# Minibinder variants against a PAAR repeat-containing protein

The target was a PAAR repeat-containing protein from Burkholderiaceae.

Target sequence: MMVRQVIVVGDTLAPHGGTVVTGSNTDIVDGKPISRKGDTVECSEHGTQTISEGDGTGMISGSPVALHGHRVTCGCTLVSRNATLSMP

Starting binder sequence: GPPPSADQDIDIRRDPDDPNLRIMTVEGGNAEFIKRMSAEERRALERRFDVRILPDPDPSRARIRGESPQLMNAIFEVQRLRAAQ

A model of the two together, with the target as the first chain:
Amino acid sequence: MMVRQVIVVGDTLAPHGGTVVTGSNTDIVDGKPISRKGDTVECSEHGTQTISEGDGTGMISGSPVALHGHRVTCGCTLVSRNATLSMP
Amino acid sequence: GPPPSADQDIDIRRDPDDPNLRIMTVEGGNAEFIKRMSAEERRALERRFDVRILPDPDPSRARIRGESPQLMNAIFEVQRLRAAQ
Repeated sequence: MMVRQVIVVGDTLAPHGGTVVTGSNTDIVDGKPISRKGDTVECSEHGTQTISEGDGTGMISGSPVALHGHRVTCGCTLVSRNATLSMP
Repeated sequence: GPPPSADQDIDIRRDPDDPNLRIMTVEGGNAEFIKRMSAEERRALERRFDVRILPDPDPSRARIRGESPQLMNAIFEVQRLRAAQ
């Protein structure tokens, strides 16, 4: 099953590890803010980074939504906790 | 209560009756658009994304049940349809 998974605060980064730190205060999934292009992550290797990609077909508070597989400025990719159970 | 949403307030929570499903509550312009959809348009959205638009008498909100990724895809399609008007 191929589905796009939105990234929320608390999701992780690959391959270096880390967590998504910021997201929308008004758009929430399971109690966690939805993250967008421009939101902050903490990369375990390089510290504070920014989500550098988003899907412009899904706008969250004026910014393109961040999805599983989108990149951050240090080159890591975002990993949705829910998508790891759903990815073929 | 909190002020009305500007564009899109999305709140997705667990369906109390099925732990694998979620209920998405939407307010603002997306909710208004969904409330104005014809029955044919609602069924098309439901079929395409495998979601169910729930009956809800509150004119200021829409509630949709399904799996979380499909709910997000459905609301983004509504957003796209609104932008094309």

All structures and effects on binding were computed predictions, with nothing measured in the lab.

## 1. Ile10 to Val

Mutating binder Ile10 to Val was expected to weaken binding greatly, so the starting design remained the current lead. In strand 1, Ile10 had made backbone hydrogen bonds with target Thr26, Asp27 and Ile28 and rested against Asp27. With valine, no reliable complex was predicted. Valine can form the same backbone bonds, which suggested that the extra bulk of isoleucine mattered.

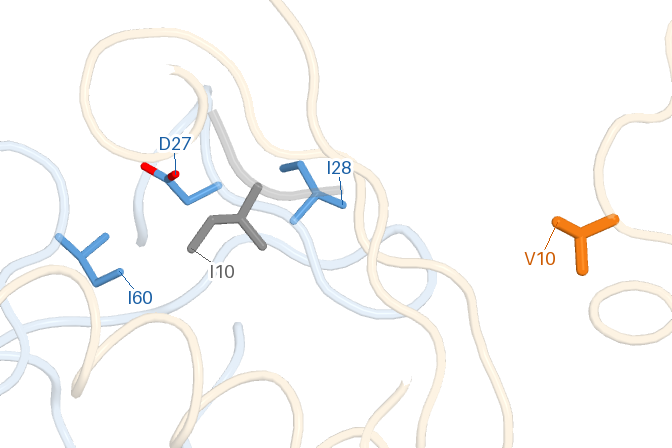
Binder Ile10 (gray) to Val (orange), overlaid on the earlier pose, with target Asp27, Ile28 and Ile60 in blue. Dashes in these pictures mark polar contacts in a single prediction; some don't hold up in repeat predictions, and the text doesn't count them.

## 2. Pro69 to Asp

Taken alone, the Pro69 to Asp variant was predicted to bind more tightly, and it became the current lead. In binder helix 3, proline had touched target Val3 and Gln5, whereas aspartate touched only Gln5. The contacts did not explain the gain. A negative charge may have suited the neighborhood of target Arg4, although no salt bridge appeared.

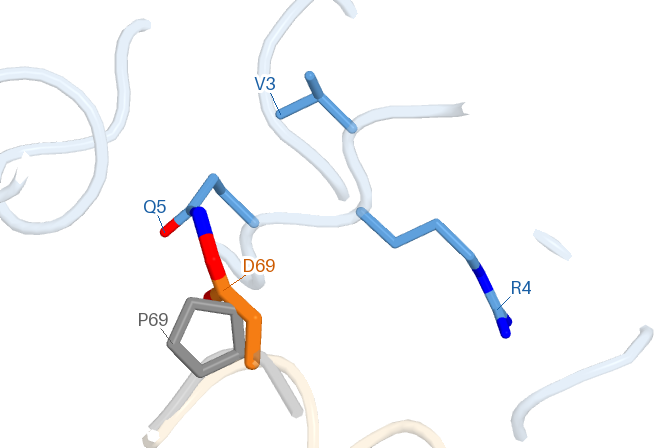
Binder Pro69 to Asp, with target Val3, Arg4 and Gln5.

## 3. Asp69 to Gln

Once Asp69 to Gln was in the sequence, predicted affinity was lower, and aspartate was kept. Glutamine still met target Gln5, and also lay against Arg4 and hydrogen-bonded to its backbone. Elsewhere, binder Ile10 lost its backbone bond with target Thr26, and binder Asp9 came near the like-charged target Asp27. Those changes, or the missing charge at position 69, may have outweighed the added contacts.

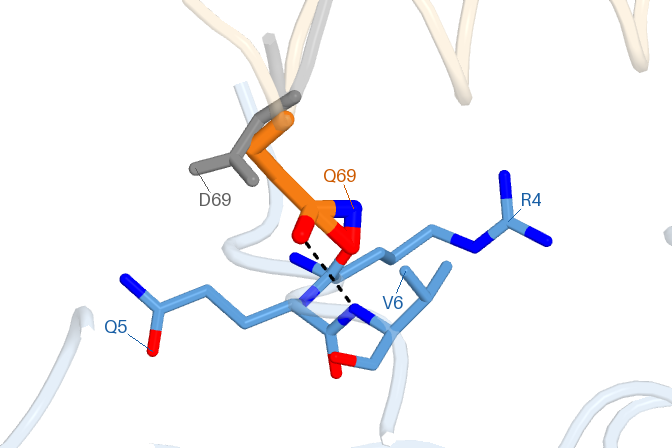
Binder Asp69 to Gln, with target Arg4, Gln5 and Val6.

## 4. Ala6 to Pro and Asp69 to Pro

After Ala6 to Pro and Asp69 to Pro, the binder showed a large loss in computed affinity, and neither mutation was kept. Loop position 6 had no steady target contact before or after, while position 69 traded target Gln5 for Val3. Variant 2 had already favored aspartate over proline there, so the reversal probably contributed. Pro6 may have added to the cost by restricting the binder's loop.

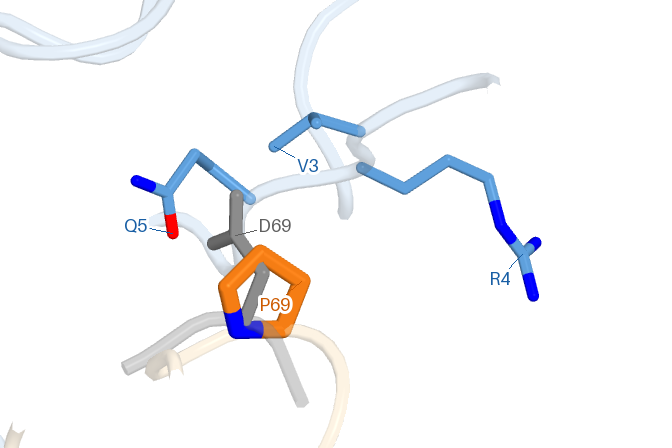
Binder Asp69 to Pro, with target Val3, Arg4 and Gln5.

## 5. Gln8 to Leu and Asp9 to Lys

Following Gln8 to Leu and Asp9 to Lys, the binder was predicted to bind more strongly, and this variant became the current lead. Both loop positions had only grazed the target. Now both hydrogen-bonded through their backbones to target Asp27, and Leu8 nestled against that residue and target Ile60. Binder Asp7 gained a hydrogen bond and packing with target Thr26, but came close to the negative charge of Asp27. Binder Ile10 lost its bond to Asp27, and binder Asp69 its contact with target Gln5.

Leucine offered a nonpolar partner for Ile60, and lysine replaced an acid near Asp27. Either could have helped, but they were not tested separately.

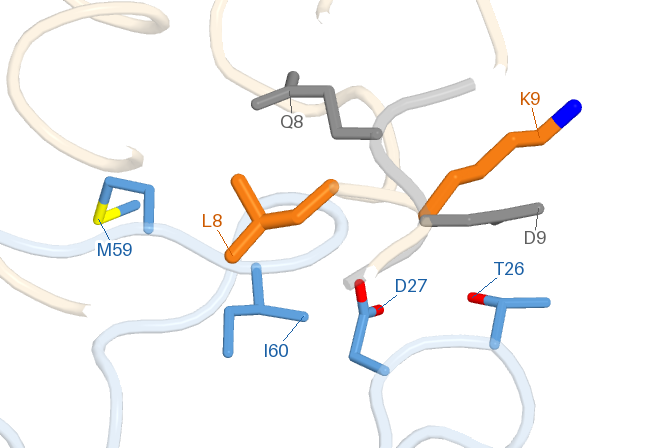
Binder Gln8 to Leu and Asp9 to Lys, with target Thr26, Asp27, Met59 and Ile60.

## 6. Lys9 to Thr

Relative to the current lead, Lys9 to Thr seemed to leave modelled complex formation about the same, so lysine stayed. Threonine preserved the backbone hydrogen bond to target Asp27, and binder Ile10 regained its own bond to that residue. Position 9 therefore appeared to work through its backbone, with no need for a positive charge.

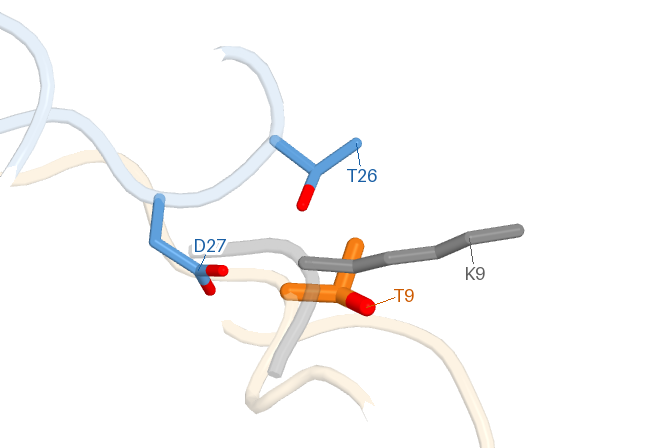
Binder Lys9 to Thr, with target Thr26 and Asp27.

## 7. Asp11 to Leu

Asp11 to Leu was expected to weaken binding sharply and was not carried forward. Aspartate, in binder strand 1, had only brushed target Ile28, while leucine packed against it. The added contact left the loss unexplained. One possibility was that aspartate supported the binder's own structure.

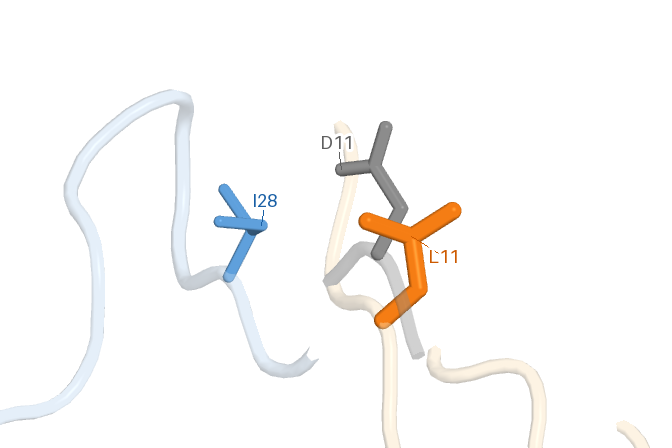
Binder Asp11 to Leu, with target Ile28.

## 8. Asp7 to Tyr and Phe76 to Val

The variant combining Asp7 to Tyr and Phe76 to Val was predicted to bind far less tightly than the current lead and was set aside. It could not be placed reliably on the target. Asp7, in the binder's loop, had hydrogen-bonded to target Thr26 and Ser61, and Phe76 in helix 3 had covered target Gly58, Ile60 and Val65. Valine may have underfilled that nonpolar patch, or tyrosine may have crowded the loop.

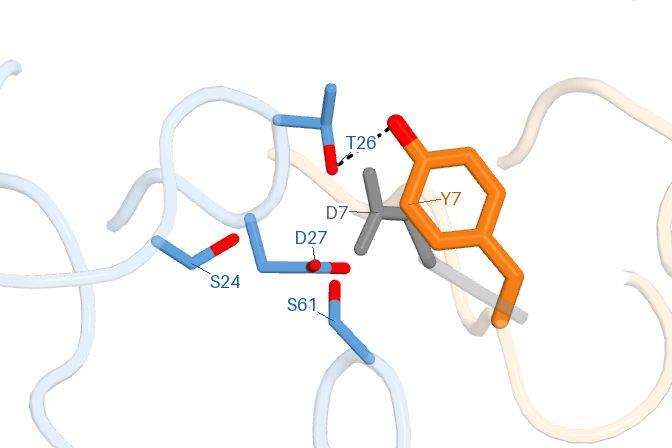
Binder Asp7 to Tyr, with target Ser24, Thr26, Asp27 and Ser61.

## 9. Ser5 to Arg

With Ser5 to Arg in the sequence, computed affinity was lower, and serine was retained. This binder loop residue had shared a backbone hydrogen bond with target Ser61, whereas arginine only skimmed target Met59. The binder also shifted: its Asp7 left target Thr26 for Ile60 and the backbone of Ser61, and its Leu8 reached target Gly58. The long, charged side chain may have fitted poorly in the loop's earlier position.

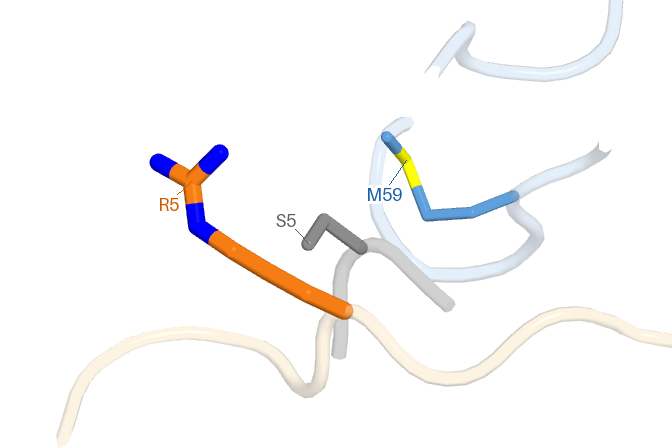
Binder Ser5 to Arg, with the old binder overlaid on the new pose and target Met59 shown.

## 10. Gln79 to Met

After Gln79 to Met, the binder showed a loss in predicted affinity, leaving the current lead in place. Glutamine, in binder helix 3, had hydrogen-bonded to the backbone of target Met59. Methionine, which lacks the amide, leaned on target Thr57 and Gly58 instead. The binder moved, gaining contacts that included a backbone bond from its Leu8 to Met59, but its Asp7 lost hold of target Thr26. The glutamine's bond may have helped position the helix in a way that packing could not.

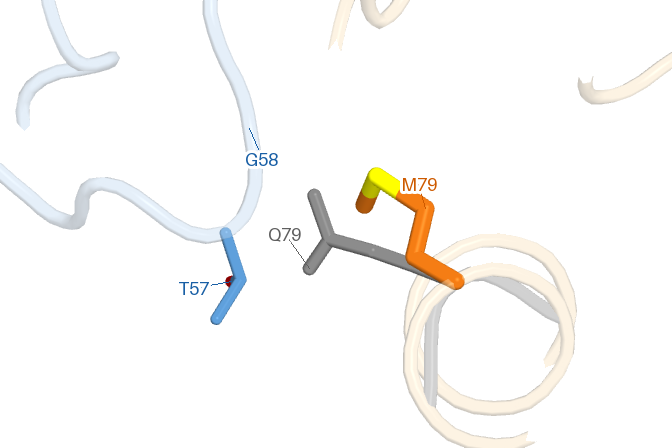
Binder Gln79 to Met, with the old binder overlaid on the new pose and target Thr57 and Gly58 shown.

## 11. Phe76 to Ser

Following Phe76 to Ser, modelled binding was much weaker, so phenylalanine stayed. Serine touched target Thr57 and hydrogen-bonded to its backbone, but gave up the ring's contacts with target Gly58, Ile60 and Val65. Binder Asp7 and Leu8 also changed contacts, losing hydrogen bonds to target Thr26 and Asp27. A small polar group apparently could not replace a large nonpolar one here, in keeping with variant 8.

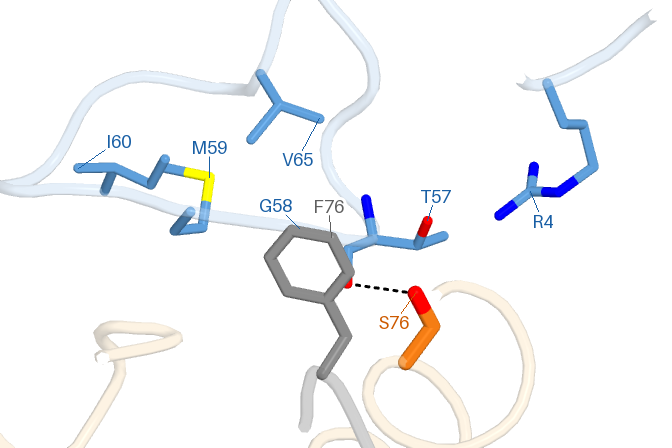
Binder Phe76 to Ser, with target Arg4, Thr57, Gly58, Met59, Ile60 and Val65.

## 12. Ile10 to Lys and Arg22 to Met

Relative to the current lead, Ile10 to Lys with Arg22 to Met was predicted to strongly disfavor complex formation, and both were dropped. No dependable binding arrangement emerged. Lysine put a charge where binder Ile10 had paired with target Thr26 and Ile28. Methionine removed the charge with which Arg22, in binder strand 2, had formed a salt bridge to target Asp30. Either or both could have caused the loss.

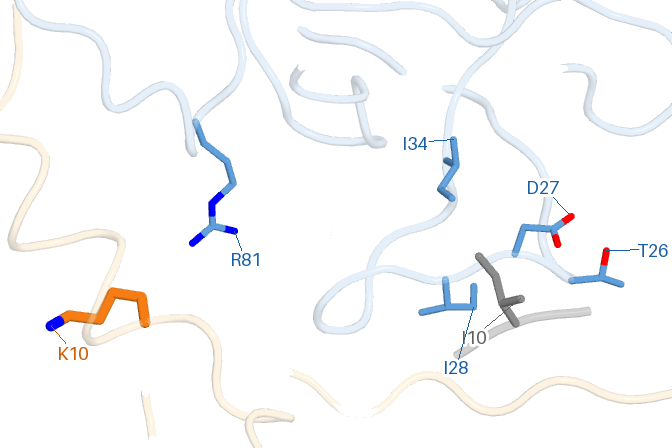
Binder Ile10 to Lys, overlaid on the earlier pose, with target Thr26, Asp27, Ile28, Ile34 and Arg81.

## 13. Ile12 to Asp

Ile12 to Asp was expected to weaken binding severely and was not kept. In binder strand 1, Ile12 had formed backbone hydrogen bonds with target Ile28 and Asp30 and sat against Val29. The variant yielded no trustworthy complex. Aspartate was probably a poor partner for the nonpolar Val29, and Asp30 may also have repelled it.

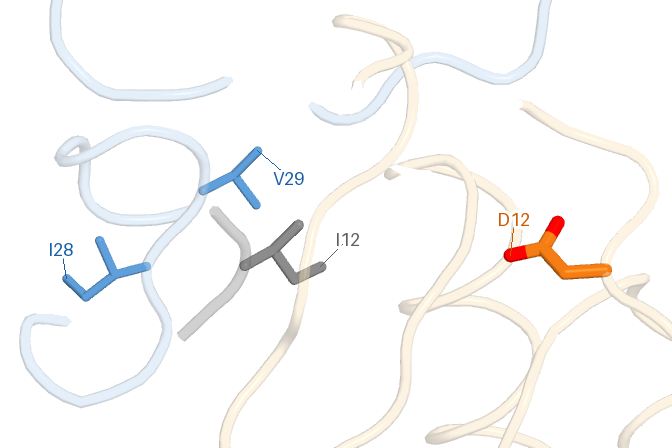
Binder Ile12 to Asp, overlaid on the earlier pose, with target Ile28 and Val29.

## 14. Asp7 to Pro

On its own, Asp7 to Pro was predicted to tighten binding, and the variant became the current lead. Proline kept the binder loop's packing against target Thr26. It gave up the hydrogen bonds to target Thr26 and Ser61, but also removed a negative charge beside target Asp27. Less repulsion, a stiffer loop or both may have more than repaid the lost bonds.

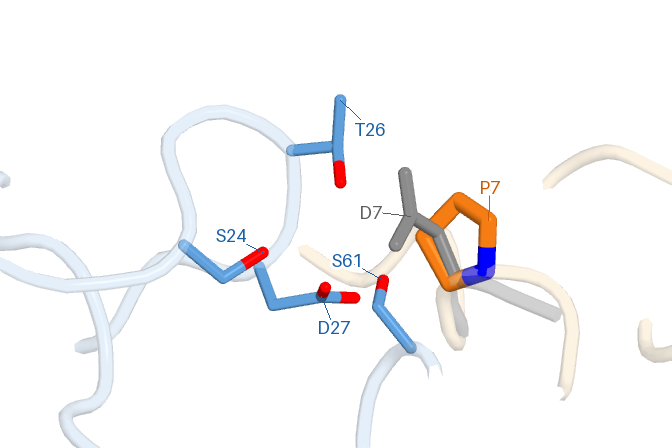
Binder Asp7 to Pro, with target Ser24, Thr26, Asp27 and Ser61.

## 15. Ser5 to Leu

Once Ser5 to Leu was in the sequence, predicted affinity was essentially unchanged, and serine remained. In the current lead, binder Ser5 made only glancing contact with target Ser61 and Gly62. Leucine settled against Gly62, which has no side chain and perhaps offered too little surface to matter. Bulk was thus tolerated here, though in a different lead from the one that received arginine.

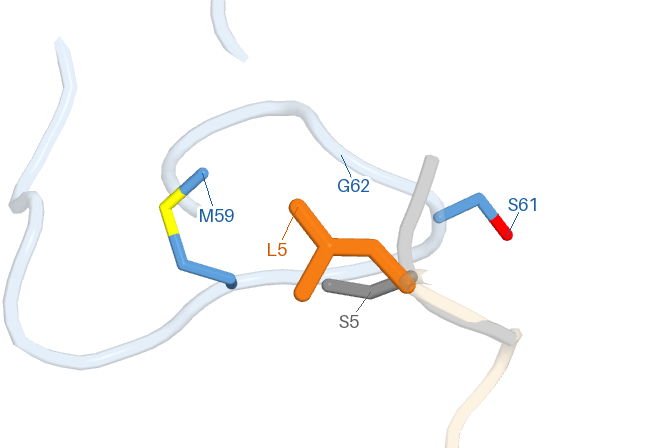
Binder Ser5 to Leu, with target Met59, Ser61 and Gly62.

## 16. Ile12 to Trp

After Ile12 to Trp, the binder showed a steep drop in computed affinity, and isoleucine was retained. Where binder Ile12 had fitted against target Val29, tryptophan left the placement of the whole binder uncertain. Its rings may have been too large for the backbone to pair with target Ile28 and Asp30. Together with variant 13, this suggested that both size and nonpolar character mattered.

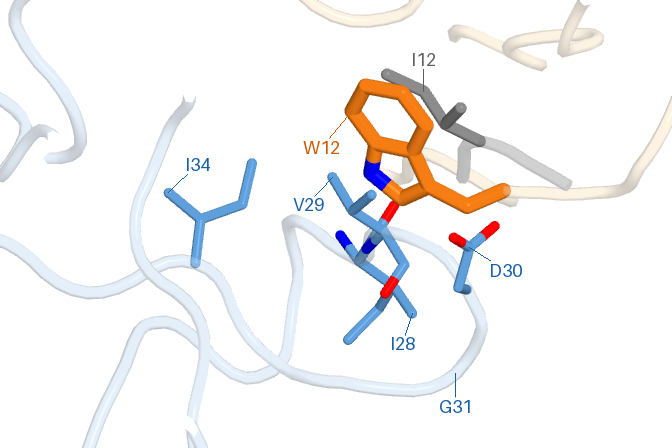
Binder Ile12 to Trp, overlaid on the earlier pose, with target Ile28, Val29, Asp30, Gly31 and Ile34.

## 17. Pro7 to Asn and Arg22 to Pro

Following Pro7 to Asn and Arg22 to Pro, the binder was predicted to bind far more weakly, and the current lead stood. Binder Pro7 had rested on target Thr26, and binder Arg22 had paired with target Asp30, but the variant gave no convincing complex. Proline at position 22 could not form that salt bridge and, lacking a backbone NH, may have disrupted strand 2. Asparagine may also have loosened the loop, and the two effects could not be separated.

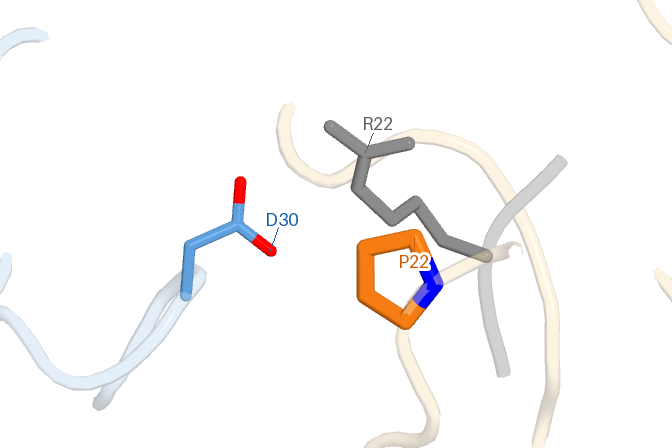
Binder Arg22 to Pro, overlaid on the earlier pose, with target Asp30.

## The resulting design and the target's preferences

The best design overall was variant 14, which carried Asp7 to Pro, Gln8 to Leu, Asp9 to Lys and Pro69 to Asp. It was predicted to bind far better than the starting design, with a confidently modelled interface.

Final binder sequence: GPPPSAPLKIDIRRDPDDPNLRIMTVEGGNAEFIKRMSAEERRALERRFDVRILPDPDPSRARIRGESDQLMNAIFEVQRLRAAQ

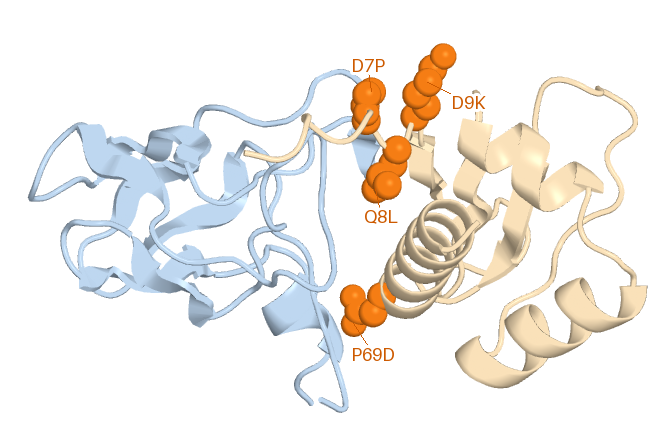
The whole final complex, with the target in pale blue, the binder in pale orange and the side chains that differ from the start as orange spheres.

The predictions favored a binder whose strand 1 paired backbone to backbone with target Thr26, Ile28 and Asp30, with isoleucine at binder positions 10 and 12 and aspartate kept between them. In the preceding loop, they favored Pro7 against target Thr26, Leu8 against target Ile60, and backbone bonds to target Asp27, with lysine or threonine serving about equally at position 9. Binder Arg22 supplied a salt bridge to target Asp30, although its contribution was never isolated.

In binder helix 3, the preferred residues were an acidic Asp69 beside target Gln5, a large nonpolar Phe76 over target Gly58, Ile60 and Val65, and Gln79 with its amide bonded to the backbone of target Met59. Binder Met72 lay against target Val6 and Ile34, and binder Asn73 hydrogen-bonded to target Arg4, but neither was varied.

On the binder, the predictions argued against smaller side chains at positions 10 and 76, leucine at 11, an acidic or very bulky residue at 12, arginine at 5 and methionine at 79. More tentatively, they favored keeping proline out of strand 2 and acidic loop residues away from target Asp27.